Target, the EIIA domain of the Escherichia coli mannitol-specific PTS component EIICBA: FKLGAENIFLGRKAATKEEAIRFAGEQLVKGGYVEPEYVQAMLDREKLTPTYLGESIAVPHGTVEAKDRVLKTGVVFCQYPEGVRFGEEEDDIARLVIGIAARNNEHIQVITSLTNALDDESVIERLAHTTSVDEVLELLAGR

Starting design, a 66-residue minibinder: QPGPGDSGIERLLYALRPLLQDMADPNDEEEQRLVREAQAEIDAKIARHKARRRREARAAGLPVPQ

Backbone model:
């Protein structure tokens, strides 16, 4: 898969993780990646266990049962410089909310790409505060 | 597997292991094989990251992380 500028949303604010998840899901719908029902599936999946990974990164995605709602594989990159609580602890604060829709086994490629791009704290810090969509593309591609 | 000597990045990498399984169909044998291969690659990356941090600590005369 490829992340394009049309899927990068910088400078966002949200009061709750549900607001951030809903926004990511709506952008996946608008981009033609998922059917509208996938948005609720993302909210449902988050209720099982938080998708917060640490290092200010959360990866909301739908339930396995909703995989047939995915029309094509893609991600949306949503930046929250002031943070959104995404986990069970007070300091589980996400500044990078990366919504994932994947057909079949393509989530493996998506996750692998993320491990290669997000293995450096300085890159994460730049991604969390940049105002440049081009910088996001360069940091994710150059890793 | 994560422990108190792990860096934030290593903990992030550890968290990606169960994510691979979470998004996978448990009844798809090929997908399960690919998940295991990807998890092994993540484990290798964690090991390389730890080895680099241990080498840097030794070179600086600092306590060596586990």

The site centres on a hydrophobic patch, target L53, I57, V59, I100, I108 and I111. Target R45, H61 and K67 border one end, and the acidic target residues E55, D119, D120 and E121 the other. All structures and outcomes here are computed predictions, not measurements.

Q: In round 1, is the Q21E, D43A, K45A variant predicted to bind less or more avidly than the starting design?

A: Less avidly. In helix 2, binder K45 packs against target T115 and forms a salt bridge with target D119; alanine does neither. Binder positions 21 and 43 make no steady contact, but any of the three substitutions could contribute.

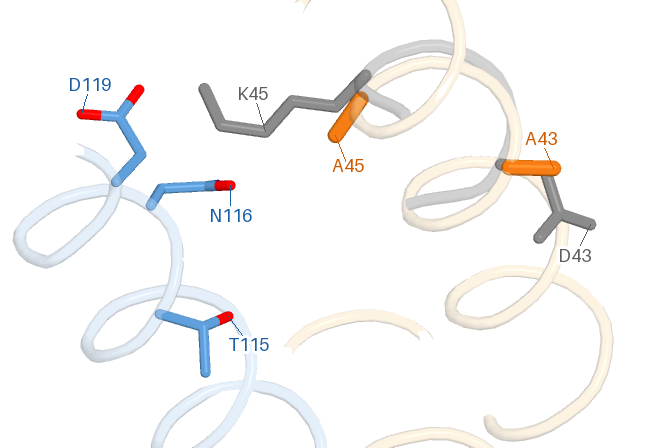
K45A and D43A with target T115, N116 and D119; old side chains are gray, new ones orange and target residues blue. Throughout, dashed lines are the polar contacts of just the one model drawn; the discussion ignores those that don't recur across predictions.

Q: Evaluate D22N, E31D and H49Y together: a better, worse or equivalent predicted binder?

A: Roughly equivalent, so the starting design remains the current lead. Salt bridges to target R45 and K67 give way to hydrogen bonds with target T49, N105 and H107, while the tyrosine bonds to target D119. Gains may offset losses.

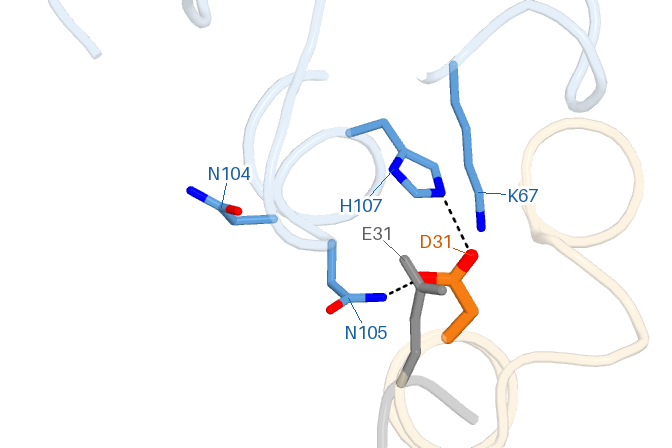
E31D with target K67, N105 and H107.

Q: What does M23W do to the modelled strength of the complex?

A: Weakens it. Tryptophan keeps methionine's contacts with target H61, I100 and H107 and adds target I111 and G62. However, binder L19 loses target V59 and I111, suggesting that the bulky ring disturbs neighbouring packing.

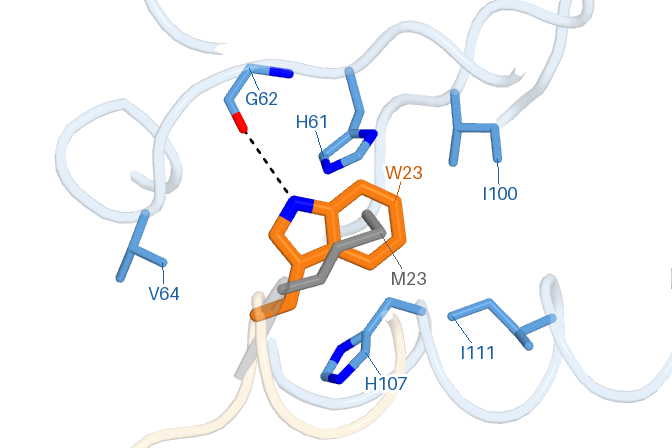
M23W with target H61, I100, H107 and I111.

Q: Is the D22E, V35H, K45R variant expected to bind less or more avidly than the current lead?

A: Less avidly. Glutamate keeps the salt bridge to target R45 but loses the hydrogen bond to target H61, and histidine only grazes target I108, where valine packs. The new arginine adds hydrogen bonds to target T112 and T115. No single substitution can be blamed.

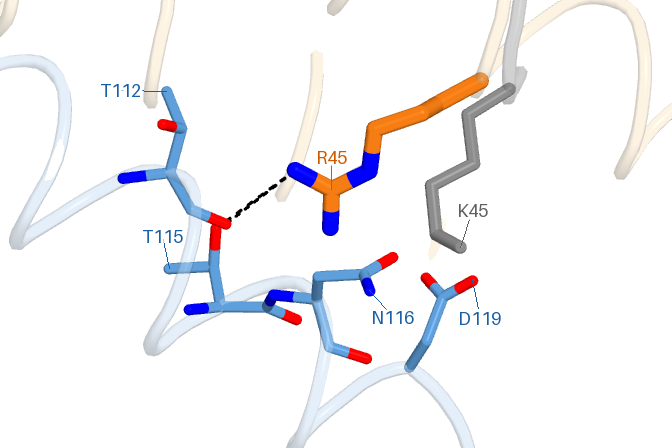
K45R with target T112, T115, N116 and D119.

Q: How does G8A rate: a better, worse or equivalent predicted binder?

A: Slightly better, and it becomes the current lead. The added methyl in helix 1 rests against target E55 and E121, which glycine hardly reaches, and binder R11 gains a salt bridge to target E55. Alanine may also steady the helix.

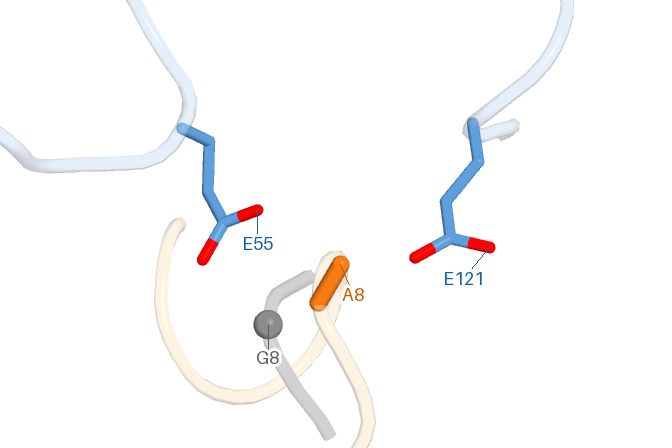
G8A with target E55 and E121.

Q: What does K45R alone do to predicted binding strength in round 6?

A: Weakens it. Arginine adds a salt bridge to target D119, but binder I9, L12 and L13 lose contact with target E121, L118 and T115, respectively. The polar gain may come at the expense of helix 1 packing.

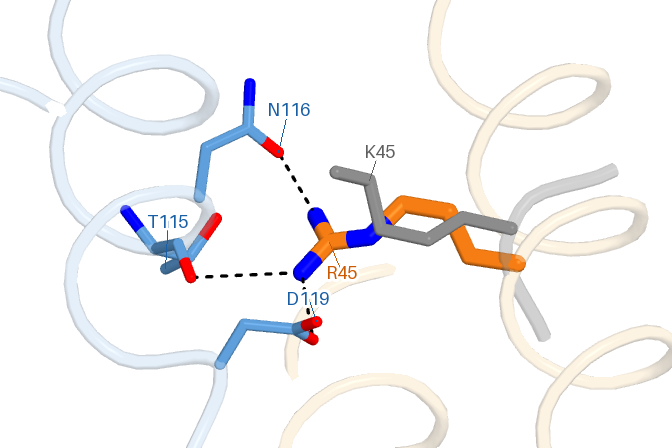
K45R with target T115, N116 and D119.

Q: With L16M, E31D and V35T, is modelled binding less or more avid?

A: More avid, and all three join the current lead. Methionine keeps leucine's packing against target L53 and I111 but not target T115. In helix 2, aspartate gives up the salt bridge to target K67, and threonine only brushes target I108. Binder K45 regains its salt bridge to target D119, but the contacts do not clearly explain the gain.

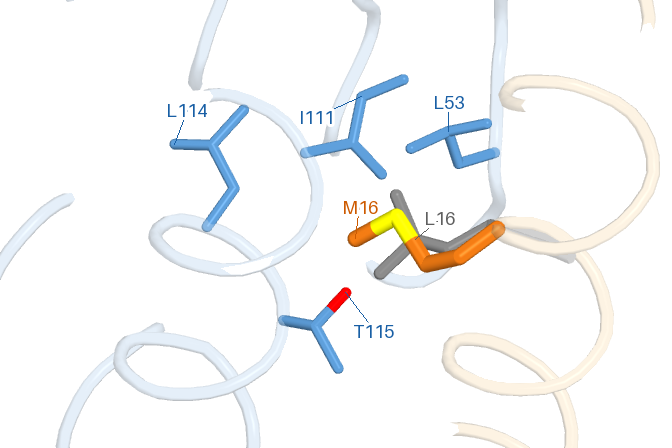
L16M with target L53, I111, L114 and T115.

Q: Evaluate L20F, M23I and D25S: is the predicted binder better, worse or equivalent?

A: Far worse. Phenylalanine still meets target I108 and I111, isoleucine retains methionine's partners, and serine, in the loop, adds a hydrogen bond to target N104. A larger ring or a branched side chain may fit poorly, though the contacts leave the drop unexplained.

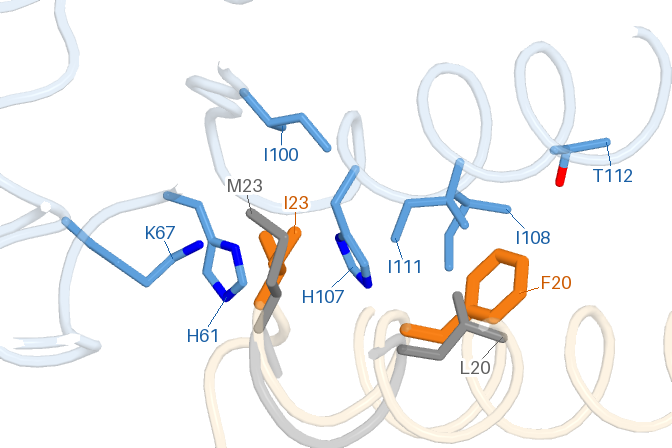
M23I and L20F with target H61, I100, H107, I108 and I111.

Q: What does A15K do to the computed strength of the complex?

A: Weakens it. Both residues lie against target L53, while binder L12 loses touch with target E55. A long, charged side chain may suit this hydrophobic neighbour less well than a methyl does.

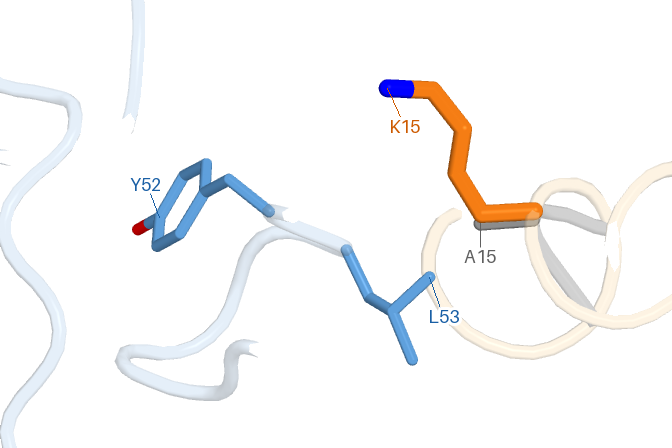
A15K with target Y52 and L53.

Q: In round 10, is the I9R, L19I, M23V variant predicted to bind less or more avidly?

A: Far less avidly. Arginine trades isoleucine's packing against target D120 and E121 for backbone hydrogen bonds and a salt bridge to target D119, which binder K45 loses. Binder position 19 loses target I111, and the short valine misses target I100. Poorer hydrophobic fit is plausible, but the effects cannot be separated.

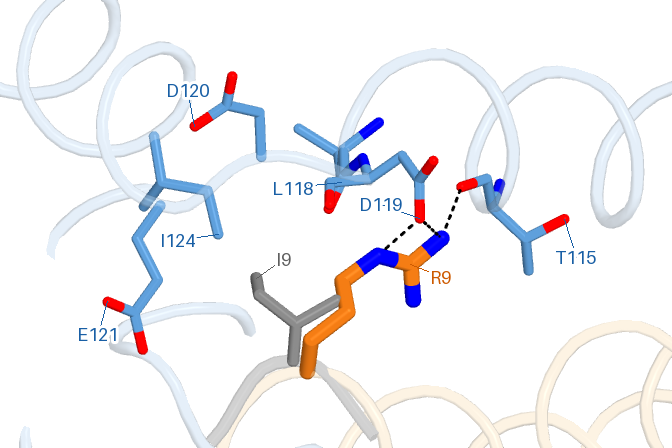
I9R with target T115, L118, D119, D120 and E121.

Q: Taken together, do A15Y, D31N and T35M make a better, worse or equivalent predicted binder?

A: A far worse one. Tyrosine keeps alanine's contact with target L53, while asparagine and methionine engage target N105 and I108 more fully. Yet binder M16 loses target I111, and binder M23 loses its backbone hydrogen bond to target K67. Added bulk may shift how helix 1 sits.

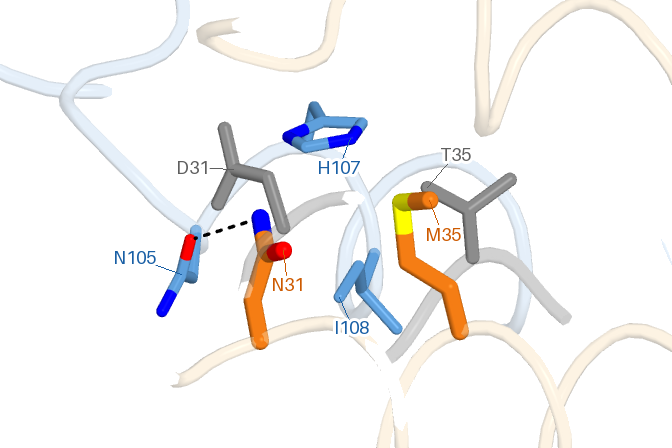
D31N and T35M with target N105, H107 and I108.

Q: What does K45R do to the modelled strength of the complex, now that the binder carries M16, D31 and T35?

A: Weakens it. Arginine forms hydrogen bonds to target T115 and N116 but lacks lysine's salt bridge to target D119. As in round 6, binder I9 loses target E121, again suggesting a cost to helix 1.

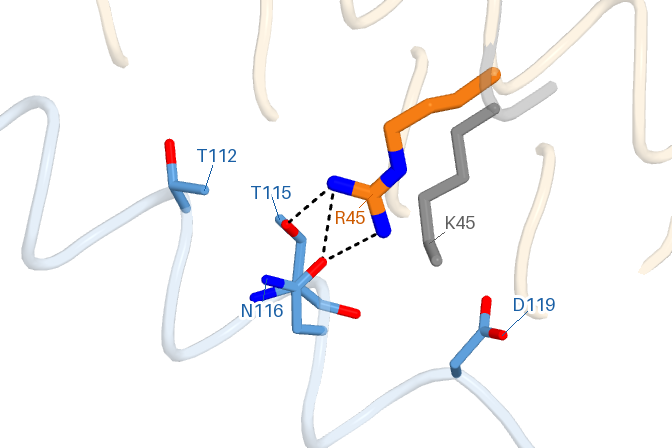
K45R with target T112, T115, N116 and D119.

Q: Is the K45H variant expected to bind less or more avidly than the current lead?

A: About equally, so it is not kept. Histidine replaces the salt bridge with hydrogen bonds to target N116 and D119, and binder H49 also engages target D119. Lost packing at binder I9 and M16 may cancel those gains.

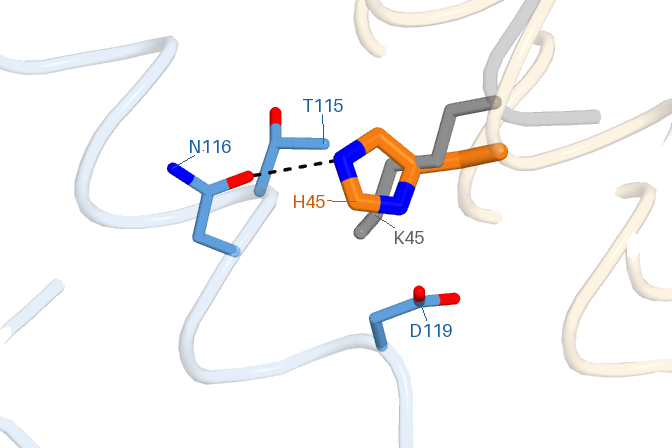
K45H with target T115, N116 and D119.

Q: Evaluate K45L: a better, worse or equivalent predicted binder?

A: Slightly better, and it is carried forward. Leucine only skims target T115, N116 and D119, but binder M16 now packs against target T115, and binder H49 against target D119. The salt bridge appears dispensable, and leucine may help by letting its neighbours settle.

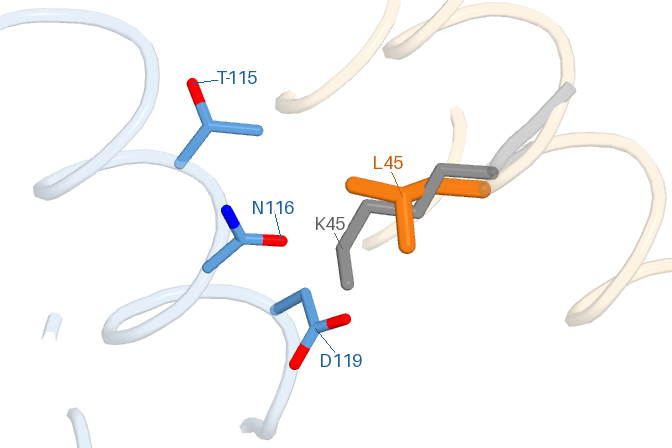
K45L with target T115, N116 and D119.

Q: What does H49R do to predicted binding strength?

A: Nothing notable, and histidine stays. In helix 2 it packs against target D119 and hydrogen-bonds to that residue's backbone; arginine instead forms salt bridges with target D119 and E121. The cost of stripping water from these charges may offset their attraction.

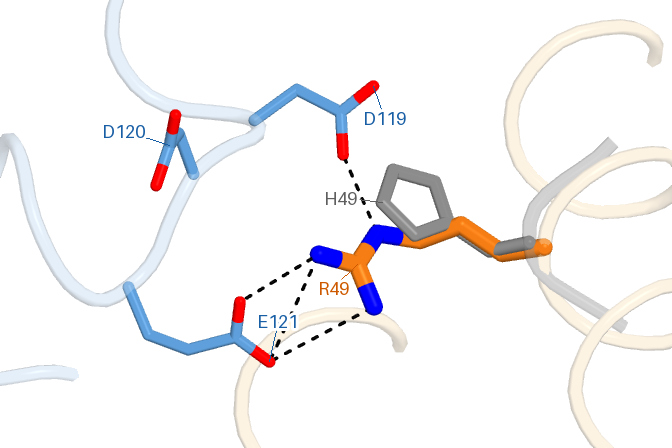
H49R with target D119, D120 and E121.

The best design carries G8A, L16M, E31D, V35T and K45L, and is predicted to bind far better than the start, with a confidently modelled interface: QPGPGDSAIERLLYAMRPLLQDMADPNDEEDQRLTREAQAEIDALIARHKARRRREARAAGLPVPQ

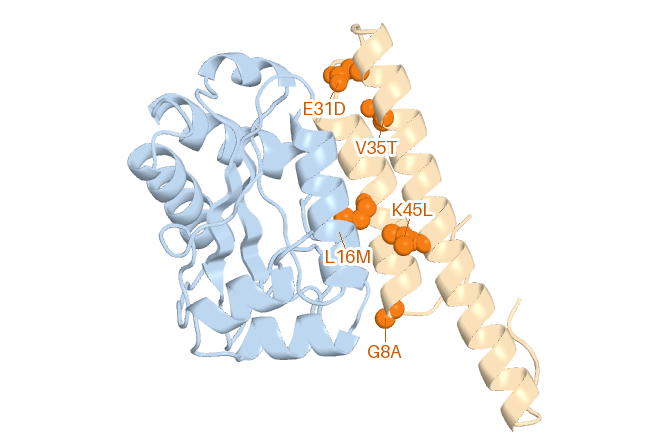
The final complex, with the target pale blue, the binder pale orange and the substituted side chains as orange spheres.

The predictions favor an interface carried by aliphatic side chains on binder helix 1. Binder L12, A15 and M16 cover target L53, binder L19 and L20 meet target V59, I108 and I111, and binder M23 lies among target H61, I100 and H107. At the edges, binder A8 and I9 pack against the acidic residues, and binder D22 pairs with target R45 and H61. From helix 2, binder L34 meets target N105 and I108, and binder H49 meets target D119.

On the binder, the predictions favor alanine at 8 and 15, methionine at 23 and, slightly, leucine at 45; M16, D31 and T35 are supported only as a group. They disfavor lysine at 15, tryptophan at 23, arginine at 45 and the combinations that put isoleucine or valine at 23. Above all, they favor preserving helix 1 packing over adding salt bridges or hydrogen bonds around target D119.